Designing a minibinder for ACP phosphodiesterase

A lone tyrosine, flanked by a glutamate and a histidine, marks this site on ACP phosphodiesterase from a Gammaproteobacteria bacterium. The mostly helical surface around it mixes hydrophobic and acidic side chains.

Target sequence: MNHLAHFFLAEENGELLVGSFLGDFIKGRLKGERSTAIENGIRLHRAIDAYTDRHTITRTSQQRYEDRFRRFSGIMTDVIFDHFLAIHWREYHCEELQTFSNTTFSTLSQNREQLPPFAIKAYEGMQCSNALLNYRDPESIERSFRYLSGRLRRDNPLAEAYGQFLANRDELESDFIEFFPELAQFTLNWIADSDRRSAINKECK

Starting minibinder, 82 residues: SSKRQKKYIKLAKEILEITGVPTRFFRVFLRYMERLVEKLEENEDDPEAQEKIEAKFERMLKLFFETLRIELAARRARRRRR

Backbone model:
């Protein structure tokens, strides 16, 4: 999943949201360098991505593109699914997307000390450009693909991928709408299990 | 028709109001179930499509209540620790 989906799924707890954002930037084993709640957010981000990558519906979505995009089908689907989350936002959340975006970046700003410099640069760039709101515009998908294409060291087809969204829009939207409830259940169950595990560990000590 | 499915959605919404659980995850289930009702109405003259859509609705309704059970159990556990 991409930024908007991860923020939506981690919204209930500010430290969980901060940790989920860090999941794009912190690699490898977690060593207790941050609070337990922030490290749990990193684990949640990784669990969401692992669940998403293995899910039958998202695999079907990834197979809708031409073969030359196959190695990029995961990131293409993640970008496209954030677009569908943004345009269906009022069906999923009682607050306007702009208000949610403002609260999200305020939470990140309040925890700035926990963020490495490139994570700070990333969220400030997203905040300044109003990136989460722009996901409602389908042309944001094209801009995201061109940006990601330019960041890869090797020649790649990503700058040409917008046509794959246009050709498969209705099917990909149907896939997202069917998938997202299952991801929401997975996430809620993961958070509940994490809370229960923490309570048991305290009692054993 | 889709009267039975609409009745289940209405019941699910009432249960959310009574229990007071956080609603954002549950709105995701409700949105999909409402879309399935729309598809049932668009395909009233296709019994094979009706059967497939009804099966998806039943699966999603089960998922809704499983998720609710998990949340209610978690809330009860948090109250005991306070």
């Amino acid at each position: 999943m991409n930024h908007l989906a991860h923020f939506f799924l981690a919204e209930e707890n500010g430290e969980l949201l901060v940790g989920s954002f860090l999941g794009d930037f912190i690699k490898g084993r977690l060593k207790g360098e941050r609070s337990t709640a922030i490290e749990n957010g990193i684990r949640l981000h990784r669990a969401i991505d692992a669940y998403t990558d293995r899910h039958t519906i998202t695999r079907t979505s990834q197979q809708r593109y031409e073969d030359r995009f196959r190695r990029f089908s995961g990131i293409m689907t993640d970008v496209i699914f954030d677009h569908f989350l943004a345009i269906h936002w009022r069906e999923y959340h009682c607050e306007e997307l702009q208000t949610f975006s403002n609260t999200t970046f305020s939470t990140l700003s309040q925890n700035r000390e926990q963020l490495p410099p490139f994570a700070i640069k990333a969220y400030e760039g997203m905040q300044c450009s109003n990136a989460l709101l722009n996901y409602r515009d389908p042309e944001s998908i094209e801009r995201s693909f061109r940006y990601l294409s330019g960041r890869l060291r090797r020649d790649n087809p990503l700058a040409e991928a917008y046509g794959q969204f246009l050709a498969n829009r209705d099917e990909l939207e149907s896939d997202f709408i069917e998938f997202f409830p299952e991801l929401a259940q997975f996430t809620l169950n993961w958070i509940a299990d994490s809370d229960r595990r923490s309570a048991i560990n305290k009692e054993c000590k | 028709s889709s009267k039975r499915q609409k009745k289940y959605i209405k019941l699910a919404k009432e249960i959310l109001e009574i229990t007071g659980v956080p609603t954002r995850f549950f709105r995701v289930f409700l949105r999909y179930m409402e879309r399935l009702v729309e598809k049932l109405e668009e395909n009233e003259d296709d019994p094979e499509a009706q059967e497939k859509i009804e099966a998806k609705f039943e699966r999603m309704l089960k998922l809704f209540f499983e998720t609710l059970r998990i949340e209610l159990a978690a809330r009860r556990a948090r109250r005991r620790r306070r």

Every structure and binding effect described here is predicted by computation, not measured. Each variant is built from the best design so far, called the reference, and compared with it. Mutations are always in the binder.

1. What does Arg27Trp + Arg59Met + Leu63Phe do? Arg27, in the binder's second helix, hydrogen-bonds to the backbone of target Arg90 and Glu91 and rests against Tyr92. In the third helix, Arg59 forms a salt bridge with target Glu182, while Leu63 touches target Glu182 and Gln185. Prediction: The calculation disfavors this variant. The Tyr92 and Gln185 contacts survive, but the hydrogen bonds and salt bridge disappear, and either loss could contribute.

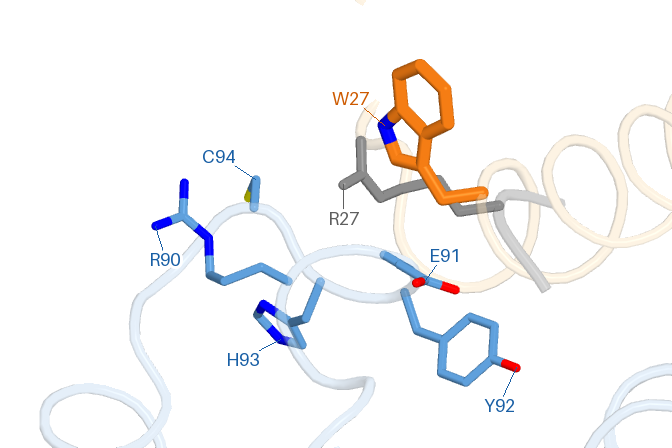
Arg27Trp beside target Arg90, Glu91 and Tyr92, with the old side chain gray, the new one orange and target residues blue. Here and below, any dashes link polar atoms that lie close in one sampled model; the description keeps to bonds found in a majority of the models.

2. What about Arg27Asp alone, replacing the same backbone-bonding arginine? Prediction: It comes out behind. Asp27 touches target Tyr92 but makes neither hydrogen bond. A short, negative side chain is probably a poor substitute near target Glu91.

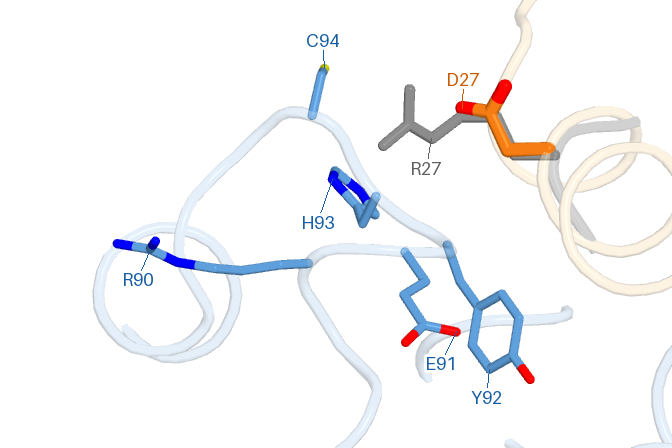
Arg27Asp beside target Arg90, Glu91 and Tyr92.

3. How does Arg24His + Leu63Ile + Glu71Asn fare? Arg24, in the second helix, forms salt bridges with target Glu11 and Glu12 and bonds to the backbone of Phe8 and Leu9. Leu63 touches target Glu182 and Gln185, and Glu71 meets target Leu188. Prediction: The variant comes out ahead and becomes the reference. His24 keeps the Phe8 bond, hydrogen-bonds to Glu12 and reaches target His93. Ile63 retains Gln185, while Asn71 only grazes the target. Histidine may fit neatly between the target's loops, but no single mutation can take the credit.

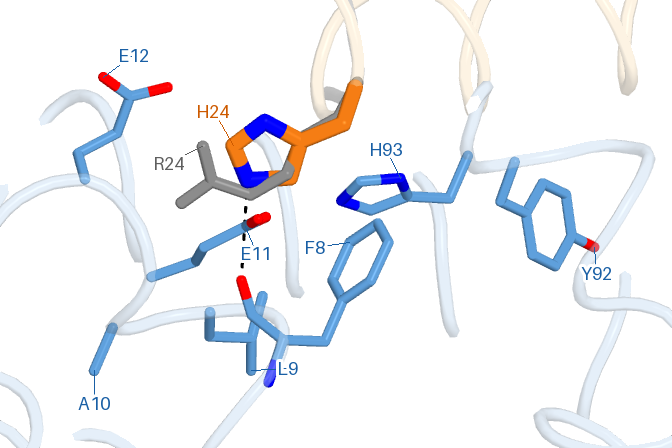
Arg24His among target Phe8, Leu9, Glu11, Glu12 and His93.

4. What follows from Phe25His + Tyr32Phe + Lys56Arg? Phe25, in the second helix, sits against target Leu9, Ala184, Thr187 and Leu188. Tyr32 hydrogen-bonds to target Glu178, with which Lys56 forms a salt bridge. Prediction: The calculation strongly disfavors this combination. No reliable pose emerges, so new contacts cannot be read. Putting polar histidine on a largely hydrophobic patch is one plausible cause.

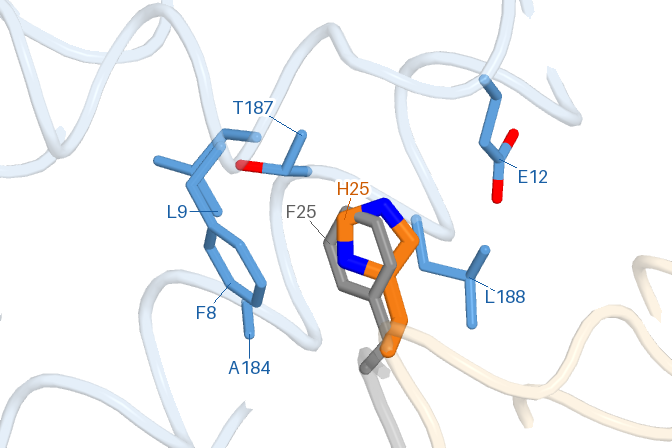
Phe25His with target Leu9, Ala184, Thr187 and Leu188.

5. How does Phe25Tyr alone suit that same patch? Prediction: It comes out about level, and the reference stays. Tyr25 keeps most of the packing, loses target Thr187 and hydrogen-bonds to the backbone of Leu9, apparently an even trade.

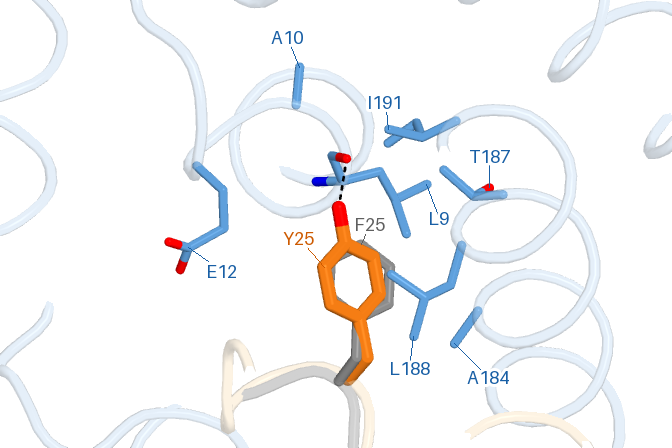
Phe25Tyr with target Leu9, Ala184 and Leu188.

6. What does Arg81Val change at the end of the third helix, where arginine touches target Ala199? Prediction: The calculation has no real preference. Val81 contacts target Ala199 and Lys202, suggesting that this position does not need a positive charge.

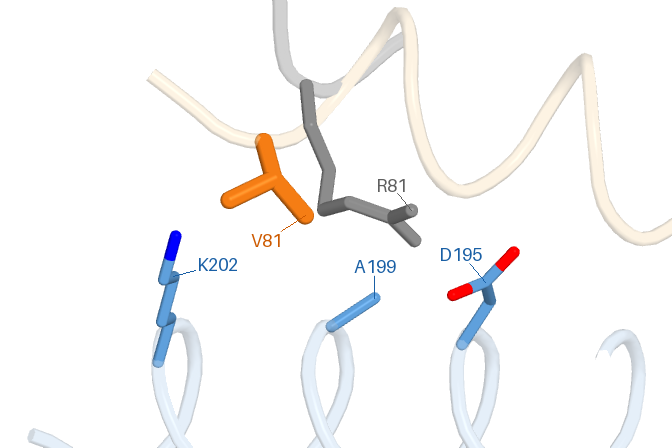
Arg81Val near target Asp195, Ala199 and Lys202.

7. Where does His24Met + Arg27Ile + Arg78Lys land? His24 hydrogen-bonds to target Phe8 and Glu12, Arg27 lies against target Tyr92 and His93, and Arg78 pairs with target Asp195. Prediction: It comes out behind the reference. Lys78 preserves the salt bridge, but Met24 makes neither hydrogen bond and Ile27 loses His93. The missing polar contacts at position 24 are a likely contributor.

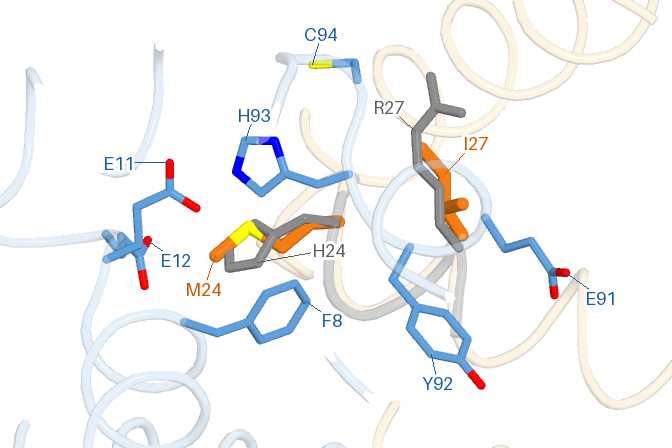
His24Met and Arg27Ile with target Phe8, Glu12, Tyr92 and His93.

8. What happens with Lys39Glu + Ile63Leu + Ile70Ser? Lys39 brushes target Glu178, Ile63 contacts target Gln185, and Ile70 skims target Asn189 and Ala192. Prediction: This set is disfavored. Leu63 regains target Glu182 and Ser70 stays marginal, while Glu39 has no stable contact. Binder Tyr32 and Lys56 lose their bonds to Glu178, perhaps because added negative charge unsettles that acidic region.

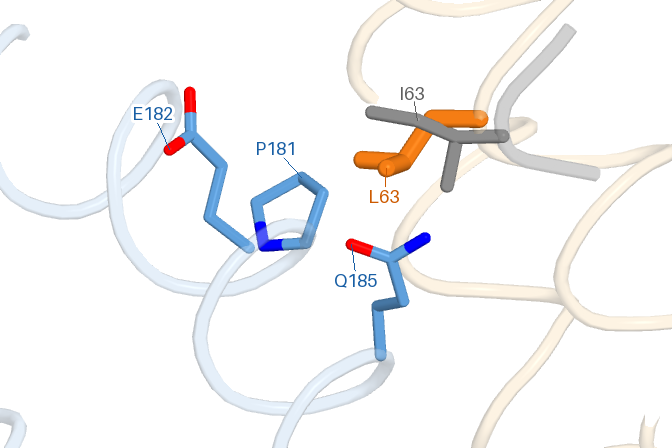
Ile63Leu beside target Pro181, Glu182 and Gln185.

9. What is the effect of Phe26Thr, in the second helix, where the ring leans on target Leu188? Prediction: The variant comes out behind. Thr26 makes no lasting target contact. Although binder Phe29 picks up Leu188, threonine is probably too small to replace the ring's packing.

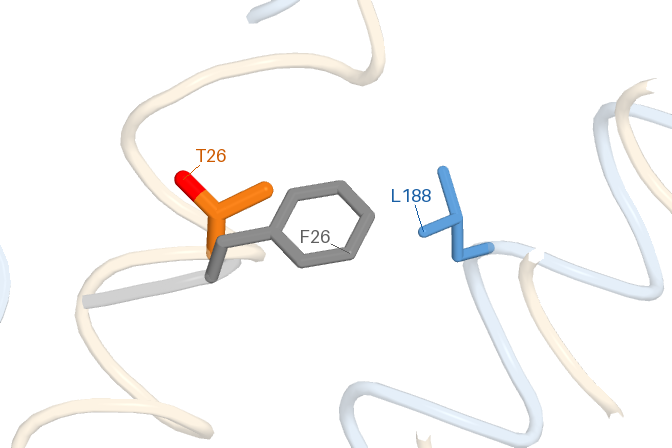
Phe26Thr beside target Leu188.

10. How does Arg31His + Asn71Ile + Ala74Trp compare? Arg31 forms a salt bridge with target Glu91 and touches Tyr92, Asn71 grazes target Leu188 and Asn189, and Ala74 meets target Ala192. Prediction: It is roughly even with the reference. His31 loses the salt bridge but reaches target Ile177, Ile71 settles against Leu188, and Trp74 adds target Ile191 and a hydrogen bond to Asp195. Gains and losses may cancel.

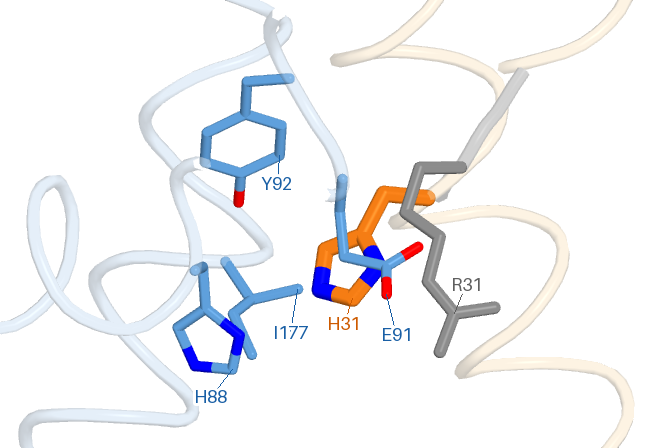
Arg31His with target Glu91, Tyr92 and Ile177.

11. What comes of Val21Ile + Phe25Leu + Glu66Asp? Val21, in a loop, and Glu66, in the third helix, have no regular target partner, while Phe25 occupies the patch around target Leu9 and Leu188. Prediction: The calculation favors this variant, making it the new reference. Leu25 exchanges target Ala184 for Phe8, and binder Thr67 gains a hydrogen bond to target Gln185. Ile21 and Asp66 still lack partners, so leucine's fit is a tempting explanation, though it is not tested alone.

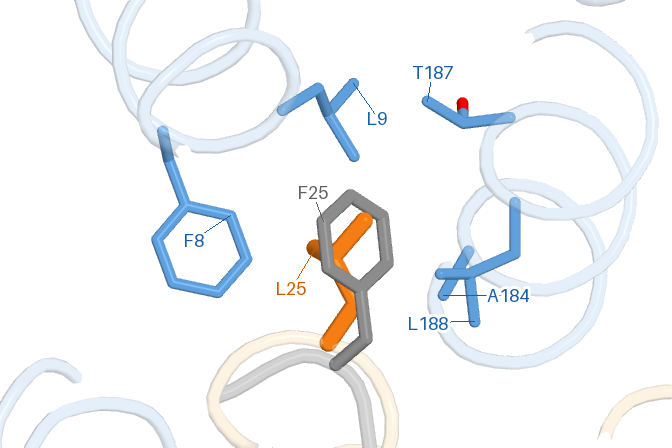
Phe25Leu among target Phe8, Leu9, Thr187 and Leu188.

12. What does the charge reversal Arg81Glu do, with arginine now touching target Ala199 and Glu203? Prediction: The result is essentially unchanged. Glu81 keeps only Ala199, again suggesting a tolerant helix end.

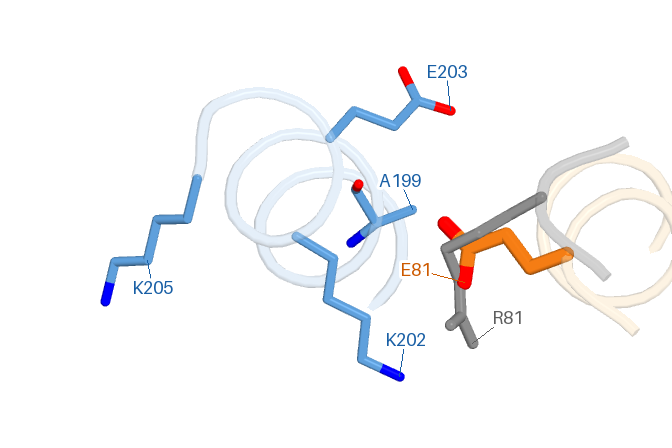
Arg81Glu near target Ala199, Lys202 and Glu203.

13. How about Arg27Ile + Arg35Tyr + Arg81Asp? Here Arg27 only rests on target Tyr92. Arg35 bonds to target His88 and Glu91 and touches Ile177, while Arg81 meets target Ala199 and Glu203. Prediction: The variant comes out neither ahead nor behind. Ile27 keeps Tyr92, Tyr35 keeps only Ile177, and Asp81 skims Ala199. New contacts elsewhere, including a bond from binder Gln5 to the backbone of target Arg90, may offset the losses.

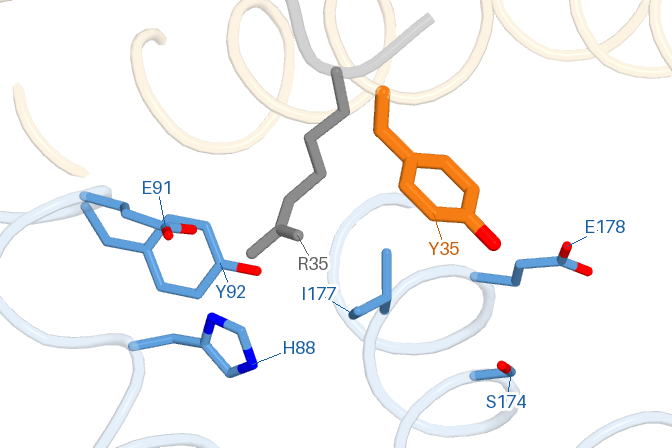
Arg35Tyr with target His88, Glu91 and Ile177.

14. What happens with Glu54Asp, at a third-helix position without a stable target contact? Prediction: It comes out ahead and is carried forward as the reference. Asp54 has no target partner either. Elsewhere, binder Thr23 and His24 gain hydrogen bonds to target Glu11, and His24 to target His93, while some other polar contacts vanish. The contacts do not explain how a shorter side chain causes this.

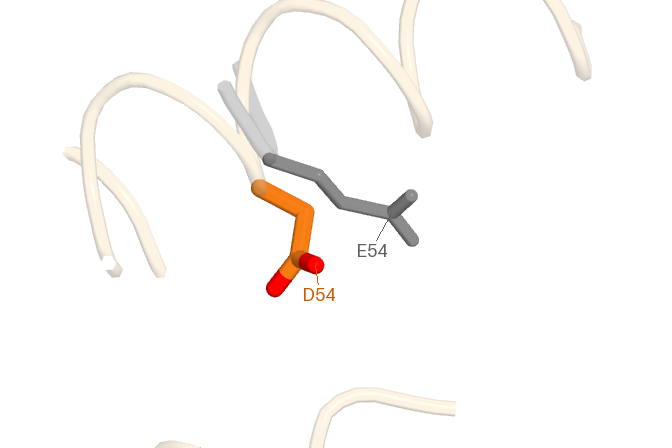
Glu54Asp, with no target residue close enough to draw.

15. And Phe64Val, at another third-helix position without a stable target contact? Prediction: This variant falls far behind. Val64 also stays off the target, yet binder Thr23 and His24 lose their hydrogen bonds to target Glu11. The ring may support the binder's own fold, although target contacts cannot establish that.

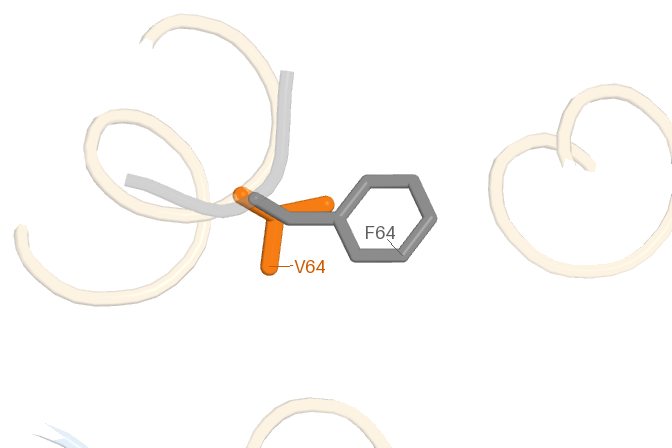
Phe64Val, with no target residue near enough to show.

16. How does Phe64Val + Ile70Val + Arg81Ala perform? Phe64 has no target partner, Ile70 brushes target Asn189 and Ala192, and Arg81 bonds to the backbone of target Asp195 while touching Ala199 and Lys202. Prediction: The calculation disfavors it. Val70 contacts Asn189, Ala81 keeps only Ala199, and binder Thr23 and His24 again lose hydrogen bonds. Given its effect alone, Phe64Val is the likeliest cause.

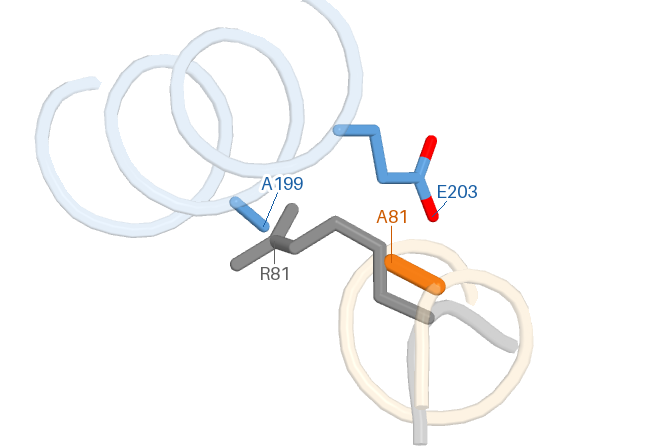
Arg81Ala near target Ala199 and Glu203, with the old binder laid onto the new pose.

The best design is variant 14, which comes out far ahead of the start in the prediction and has a confidently modelled interface. It carries Val21Ile + Arg24His + Phe25Leu + Glu54Asp + Leu63Ile + Glu66Asp + Glu71Asn.

Final sequence: SSKRQKKYIKLAKEILEITGIPTHLFRVFLRYMERLVEKLEENEDDPEAQEKIDAKFERMLKIFFDTLRINLAARRARRRRR

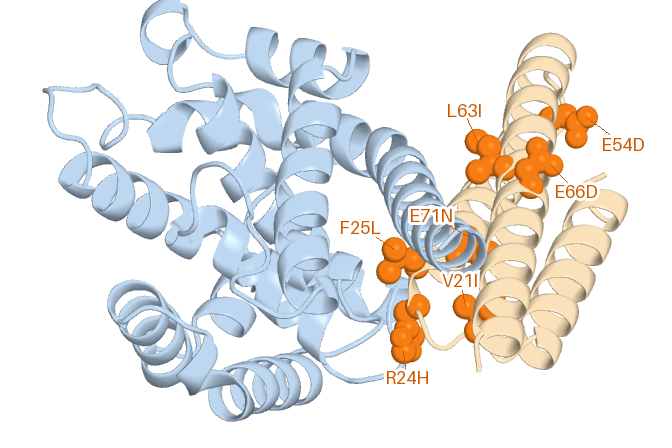
The whole final complex, with the target pale blue, the binder pale orange and side chains that differ from the start as orange spheres.

What does this target want? The predictions favor a hydrophobic face on the binder's second helix: Leu25, Phe26, Val28 and Phe29 cover target Phe8, Leu9, Tyr92, Pro181, Ala184 and Leu188. Position 25 accommodates leucine, phenylalanine or tyrosine, while position 26 prefers phenylalanine to threonine.

Around that face, the favored design answers the target's acids with hydrogen bonds and positive charge. Binder Thr23 and His24 engage target Glu11, Tyr32 bonds to target Glu178, and arginines at 31, 35, 59, 75 and 78 pair with target Glu91, Glu182, Glu12 and Asp195. Binder position 81 tolerates varied chemistry.

In the binder, the predictions argue against aspartate at 27, threonine at 26 and valine at 64, even though Phe64 has no steady contact with the target. Methionine at 24 and histidine at 25 also merit caution, though each appears only alongside other mutations.